# A nanobody against a Cro/CI family regulator

A tryptophan on one of the target's helices is the landmark of this site, which also takes in a lysine from another helix and a glycine-rich loop. The target is a Cro/CI family transcriptional regulator from Burkholderiales, possibly just one domain of it.

Target sequence: MKHPIEKAAEIAGSEKALADWLGVTKAAVWQWKQEGRQPPIEHCPVIEKKTGGVVSRRELRPNDWAQIWPELVPLGQQELPNV

Starting nanobody: QVQLVESGGGLVQAGGSLRLSCAASGRTSSLKLMGWFRQAQGKEREFVATIIVRVGRTYYTNSVKGRFTISRDDATNTVYLQMNSLKPEDTAIYYCAASGRVNVDLISKEDFYDYWGQGTQVTVSS

In silico complex, binder last:
């Protein structure tokens, strides 16, 4: 499985192009691909927007996207209140 | 190494419809963006519409919204431009264009597209 940051870099054209989109270094982009790392919260919407949705915030932060962006949780997956 | 071949141009009366096709061949798996530009006689080439291949999201220039629809057939690597309610000012050579990249801020810029077809003439008579 291709890392979502690798996918975003391919879509941008290079890791440098992705870094330029976000105003970070190539080294920072490379570090996000390492075990236990992930792109910062503030960069995920920019990646999603510039890729036209090909790389989503959900896949960039799979373990905590729903807590960060609760508005993205589909209505049918939300916990119903006690009714 | 990608080749783009347009078809479907022709003469049509104002208010009519026409469907353009663009078939891609070669290293088509690298393509991420496919779209259409047009050039009227004496004018610079201008953006018409584009589609992001993997997700199907579409973008249009304002003058064609509601009248033109871009679509793609996944099986054939073919992109279509359905043109309805045609006006004489839609008369132009229509070019298919493609890119191996996506940047939504640059989708209307010709320099962002690396591959181009030969163009197909669309003429809308009054």
């Amino acid at each position: 499985m291709k890392h979502p940051i690798e996918k975003a870099a391919e879509i941008a054209g290079s890791e440098k192009a992705l870094a330029d989109w976000l105003g970070v270094t190539k080294a920072a982009v490379w570090q996000w691909k390492q075990e236990g790392r992930q792109p910062p919260i503030e960069h995920c919407p920019v990646i999603e927007k510039k890729t036209g949705g090909v790389v989503s915030r959900r896949e960039l932060r799979p373990n905590d996207w729903a807590q960060i962006w609760p508005e993205l949780v589909p209505l049918g997956q939300q916990e119903l209140p006690n009714v | 190494q990608v080749q783009l071949v347009e078809s479907g141009g022709g003469l049509v009366q104002a208010g009519g419809s026409l469907r353009l096709s663009c078939a891609a061949s070669g290293r088509t798996s690298s393509l991420k963006l496919m779209g259409w530009f047009r050039q009227a006689q004496g004018k610079e080439r201008e953006f018409v519409a584009t589609i992001i291949v993997r997700v199907g999201r579409t973008y249009y220039t304002n003058s064609v919204k509601g009248r033109f629809t871009i679509s793609r057939d996944d099986a054939t690597n073919t992109v279509y431009l359905q043109m309805n309610s045609l006006k004489p000012e839609d008369t132009a050579i229509y070019y298919c264009a493609a890119s191996g990249r996506v940047n939504v801020d640059l989708i209307s810029k010709e320099d962002f597209y690396d591959y181009w077809g030969q163009g197909t003439q669309v003429t809308v008579s009054s």

Residues are numbered sequentially along each chain, not by an antibody scheme. Every structure here, and every gain or loss in binding, is a computational estimate rather than a measurement. Each design is made from the best one so far, called the reference, and compared with it.

## CDR1, CDR2 and the glycine loop

The first design combines K32->L in CDR1 with R57->I in CDR2. K32 rests against the target's E10 and I11, while R57 lies against the target's G52 and hydrogen-bonds to its backbone. With these mutations, the binder is predicted to grip far worse. No reliable bound arrangement emerges. Isoleucine cannot make the arginine's hydrogen bond, but this design alone cannot assign blame.

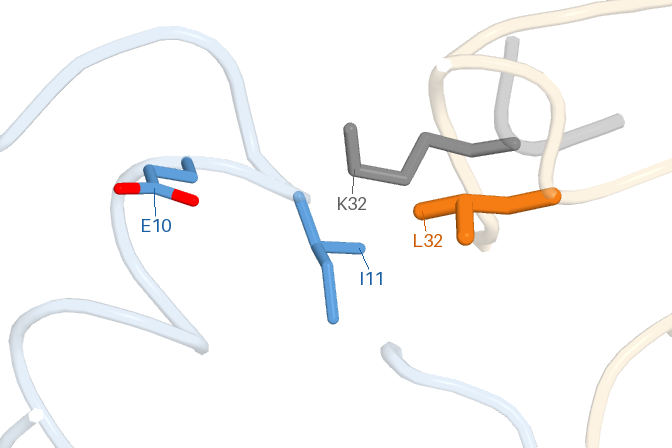
K32->L beside the target's E10 and I11, with the old side chain gray, the new one orange and target residues blue. Throughout, dashed lines are the polar contacts of just the one model drawn; the text goes by what most predictions agree on, which may be fewer bonds.

R57->T changes only the arginine that bonds to the target's G52. Versus the reference, this variant is probably a much weaker binder, again without a dependable pose. Threonine has a hydroxyl, but is likely too short to reach that backbone.

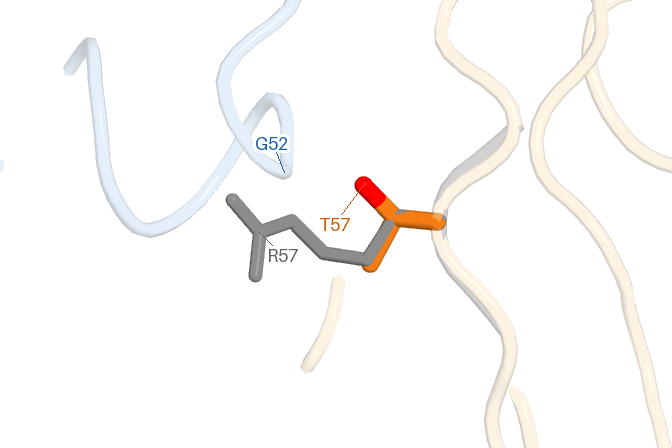
R57->T near the target's G52, overlaid on the earlier design's pose.

K32->L returns, again replacing the lysine against the target's E10 and I11, now with S108->N at a CDR3 position that makes no stable contact. The binder bearing both is predicted to outperform the reference, and takes its place. L32 touches only the target's I11, N108 makes no lasting contact, and the binder's D105 now packs against the target's K50 as well as forming a salt bridge with it. Leucine plausibly suits the nonpolar I11, though the two mutations share the credit. R57->I now looks like the culprit in the first design.

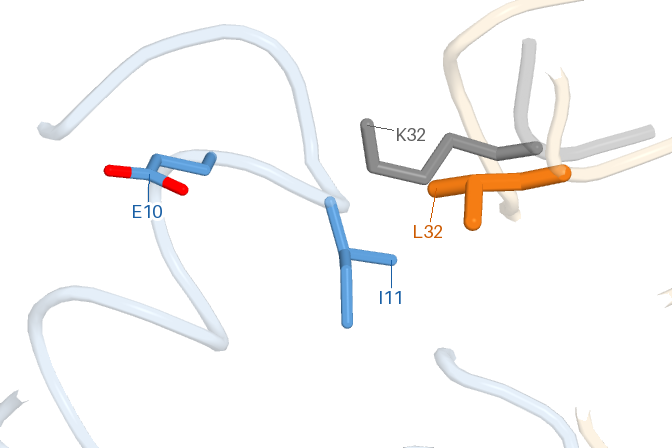
K32->L with the target's E10 and I11.

R57->H puts a ring in place of the arginine that lies along the target's G52 and bonds to it. With histidine, the modelled grip is worse, so arginine stays. H57 keeps the backbone hydrogen bond but loses the packing. Taken together, the substitutions suggest that this position needs both a donor and enough length to lie along the loop.

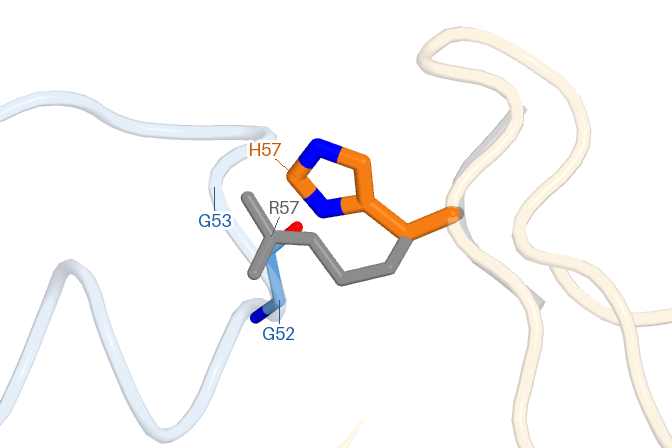
R57->H beside the target's G52 and G53.

## CDR3 across the helices

V104->Q and D105->S alter two binder residues that hold the target's K50. V104 packs against it and shares a backbone-to-backbone hydrogen bond with it, and D105 supplies packing and the salt bridge. This variant is probably a far weaker binder than the reference, and cannot be placed with any certainty. Losing a nonpolar contact or losing the negative charge could each be responsible.

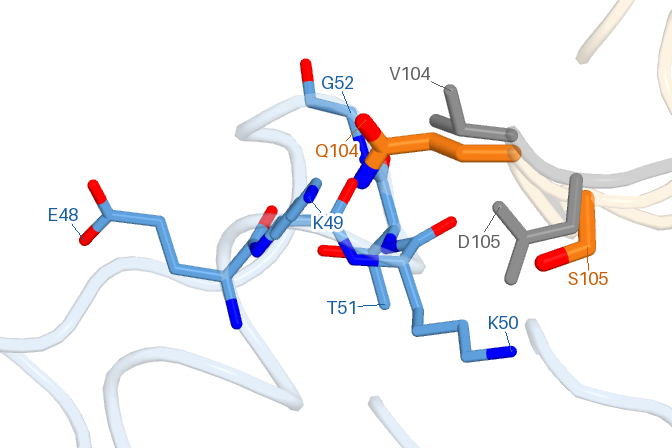
V104->Q and D105->S near the target's K49, K50 and T51, overlaid on the earlier design's pose.

V102->I lengthens a side chain that sits against the target's I11 and T51, at a position whose backbone hydrogen-bonds to that of I11. The binder bearing it outperforms the reference in the prediction, and the mutation is carried forward. I102 keeps the same partners, while the binder's D105 loses its packing against the target's K50. The contacts do not explain the gain, though the extra carbon may fill the space more snugly.

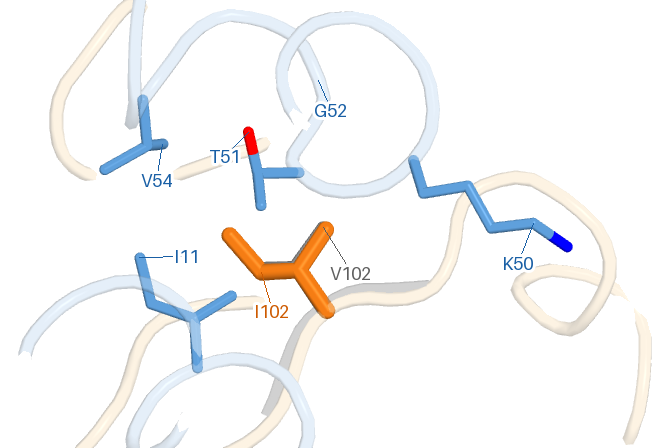
V102->I among the target's I11, K50, T51, G52 and V54.

N103->Q adds one methylene to the asparagine resting on the target's W21. With glutamine, the binder is expected to grip far worse, and no clear pose is found. The amide chemistry is unchanged, so length is the likely problem.

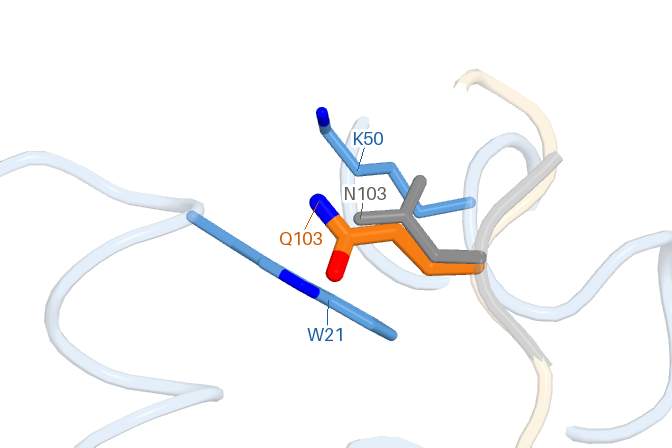
N103->Q near the target's W21 and K50, overlaid on the earlier design's pose.

The next design carries R54->P, I102->V and V104->K. In the reference, R54 of CDR2 has no stable contact, I102 meets the target's I11 and T51, and V104 holds the target's K50. The variant is probably much the weaker binder, with no trustworthy placement. Valine at 102 supported binding in earlier models, so suspicion falls on the other mutations. Proline may distort CDR2, and K104 would bring a positive charge up to the target's lysine.

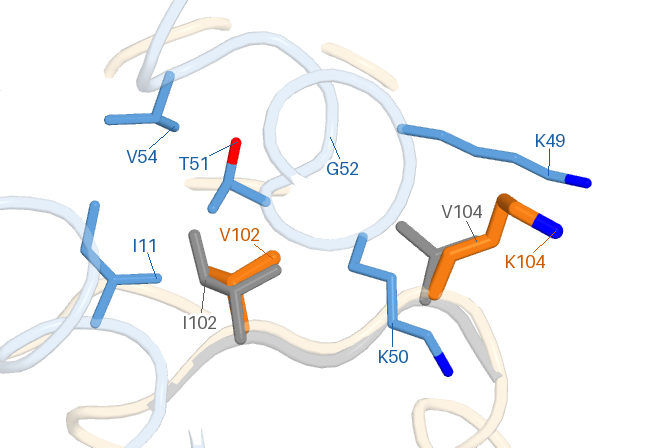
I102->V and V104->K near the target's I11, K50 and T51, overlaid on the earlier design's pose.

## Around the target's W21 and K50

N103->D swaps the amide touching the target's W21 for a carboxylate of nearly the same size. This binder is computed to outperform the reference and replaces it. D103 still rests on W21, now hydrogen-bonds to it, and adds packing and a salt bridge with the target's K50. The binder's D105 also regains its packing against that lysine. A short acid seems to suit a spot where an indole NH and a positive charge are both within reach.

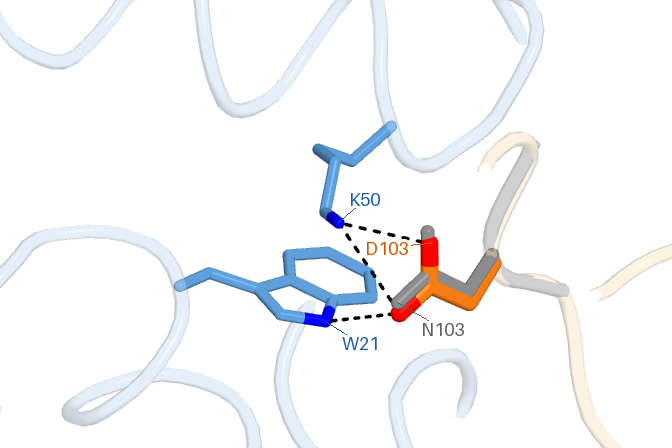
N103->D with the target's W21 and K50.

D105->P removes the other aspartate that lies against the target's K50 and pairs with its charge. With proline, the predicted grip is far worse, and the binder finds no definite position. Proline cannot form the salt bridge and may also bend CDR3 out of shape.

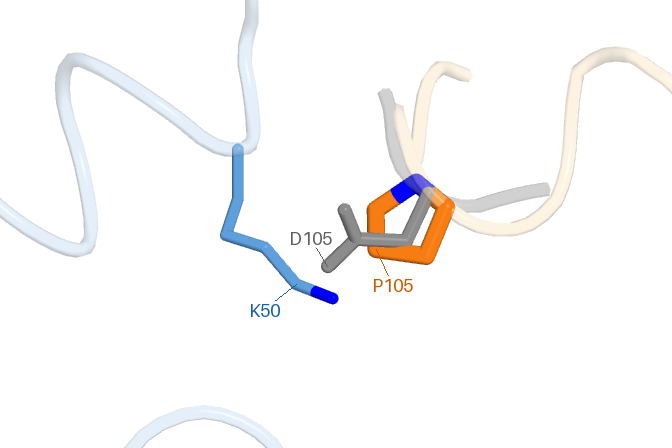
D105->P near the target's K50, overlaid on the earlier design's pose.

D103->W puts a large aromatic in place of the aspartate linking the target's W21 and K50. Versus the reference, it is probably a far weaker binder, and its pose is uncertain. Stacking two tryptophans might seem attractive, but the charge pair is lost and the ring is likely too bulky.

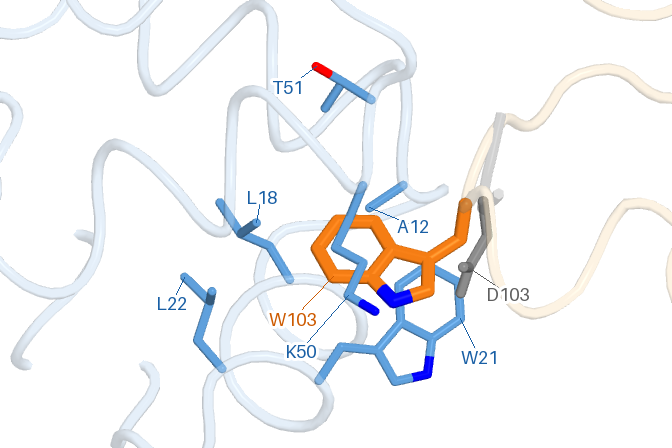
D103->W among the target's A12, L18, W21, L22, K50 and T51.

D105->R reverses the charge of a residue salt-bridged to the target's K50. The binder bearing it is predicted to fall far short of the reference, with no convincing docked structure. Repulsion from the lysine is a reasonable guess, and every replacement tried at 105 has removed the acid.

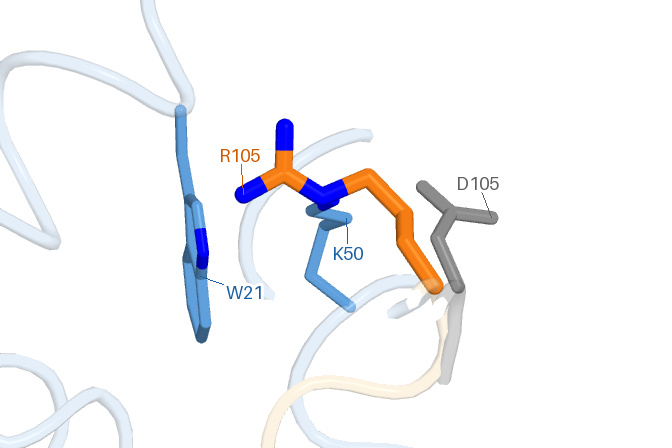
D105->R near the target's W21 and K50, overlaid on the earlier design's pose.

I52->Y and D103->K change both the CDR2 isoleucine against the target's G52 and the aspartate bonded to the target's W21 and K50. With this pair, the binder is expected to grip far worse, and the model cannot settle on a placement. Tyrosine may crowd the glycine loop, while lysine at 103 is long and carries the same charge as K50. Their effects cannot be separated.

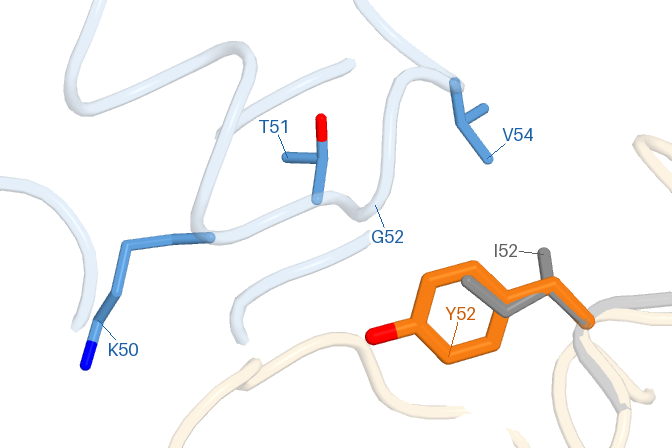
I52->Y near the target's K50, T51, G52 and V54, overlaid on the earlier design's pose.

I102->L and D103->I alter neighbours that contact the target's I11 and T51, and its W21 and K50, respectively. This variant is probably much weaker than the reference and has no well-defined pose. Isoleucine at 103 can make neither of the aspartate's polar bonds, which may be explanation enough, so leucine at 102 cannot be judged separately.

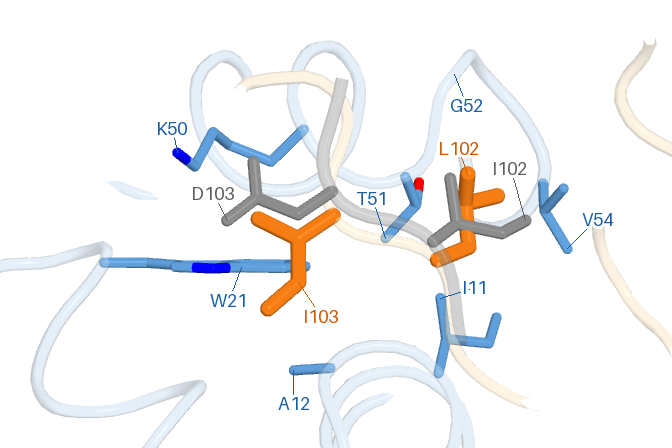
I102->L and D103->I near the target's I11, W21, K50 and T51, overlaid on the earlier design's pose.

## The rim and the centre of the site

R54->D in CDR2 comes with L106->K and D114->N in CDR3. None of these positions makes a stable target contact in the reference. The binder bearing all three is predicted to outperform it and becomes the new reference. D54 just grazes the target's V54, the other two form no lasting contacts, and the binder's D105 loses its packing against the target's K50 but keeps the salt bridge. R54 lay near the target's K7 in the starting model, so relief of repulsion is conceivable. The contacts give no clear explanation, and no single mutation can be credited.

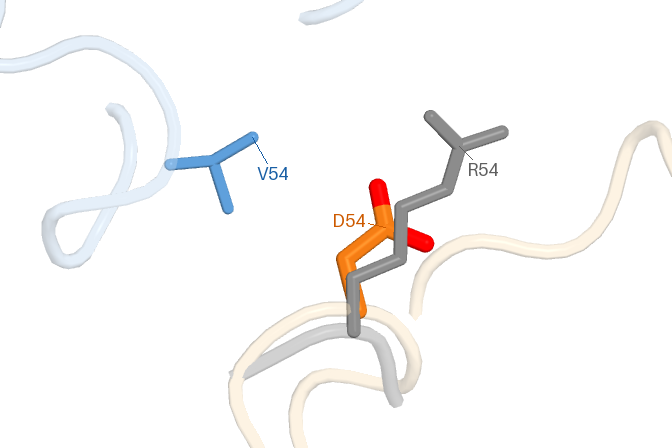
R54->D beside the target's V54.

D103->Y replaces the aspartate that bonds to the target's W21 and K50 with a phenol. With tyrosine, the computed grip is far worse, and no reliable complex forms in the model. As with tryptophan, added bulk and lost charge are the likely causes.

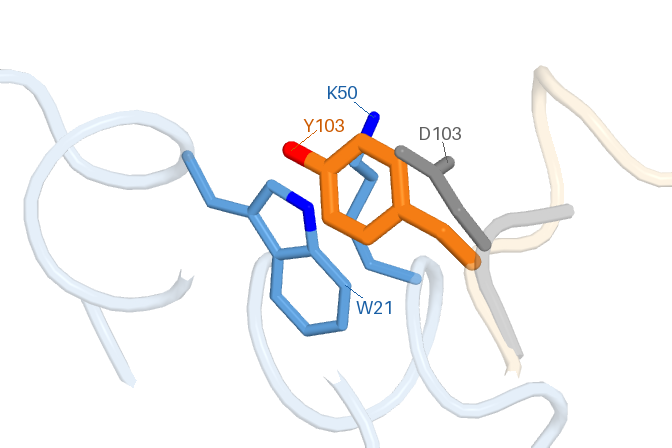
D103->Y near the target's W21 and K50, overlaid on the earlier design's pose.

## What this target wants from a binder

The best design overall carries K32->L, R54->D, V102->I, N103->D, L106->K, S108->N and D114->N. It is predicted to bind far better than the starting nanobody, with a well-defined modelled interface.

Final nanobody: QVQLVESGGGLVQAGGSLRLSCAASGRTSSLLLMGWFRQAQGKEREFVATIIVDVGRTYYTNSVKGRFTISRDDATNTVYLQMNSLKPEDTAIYYCAASGRIDVDKINKEDFYNYWGQGTQVTVSS

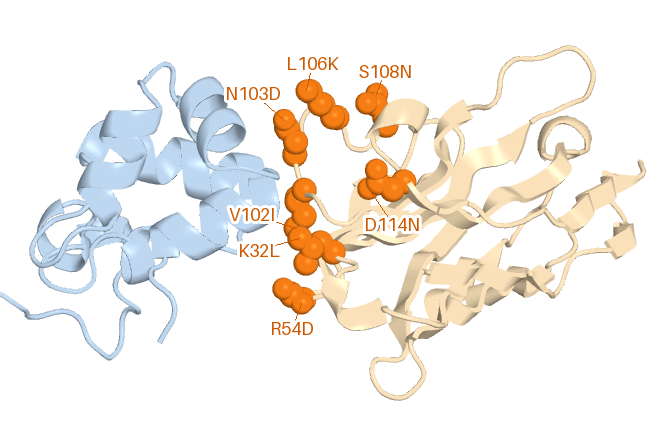
The whole final complex, with the target pale blue, the binder pale orange and side chains that differ from the start as orange spheres.

The predictions favor an interface carried by CDR3, with backbone hydrogen bonds from binder positions 102 and 104 to the target's I11 and K50. They favor isoleucine at 102 against the target's I11 and T51, and aspartates at 103 and 105 around its K50, with the one at 103 also bonding to its W21. Valine remains the choice at 104, although it was only ever replaced alongside other mutations.

Outside CDR3, they favor arginine at 57 along the target's G52. Leucine at 32 against the target's I11 and isoleucine at 52 against its G52 also belong to the best design, but neither position was tested alone.

The changes to avoid, on these predictions, are shorter side chains at 57, longer or bulkier ones at 103, loss of the acid at 105, and positive charges facing the target's K50.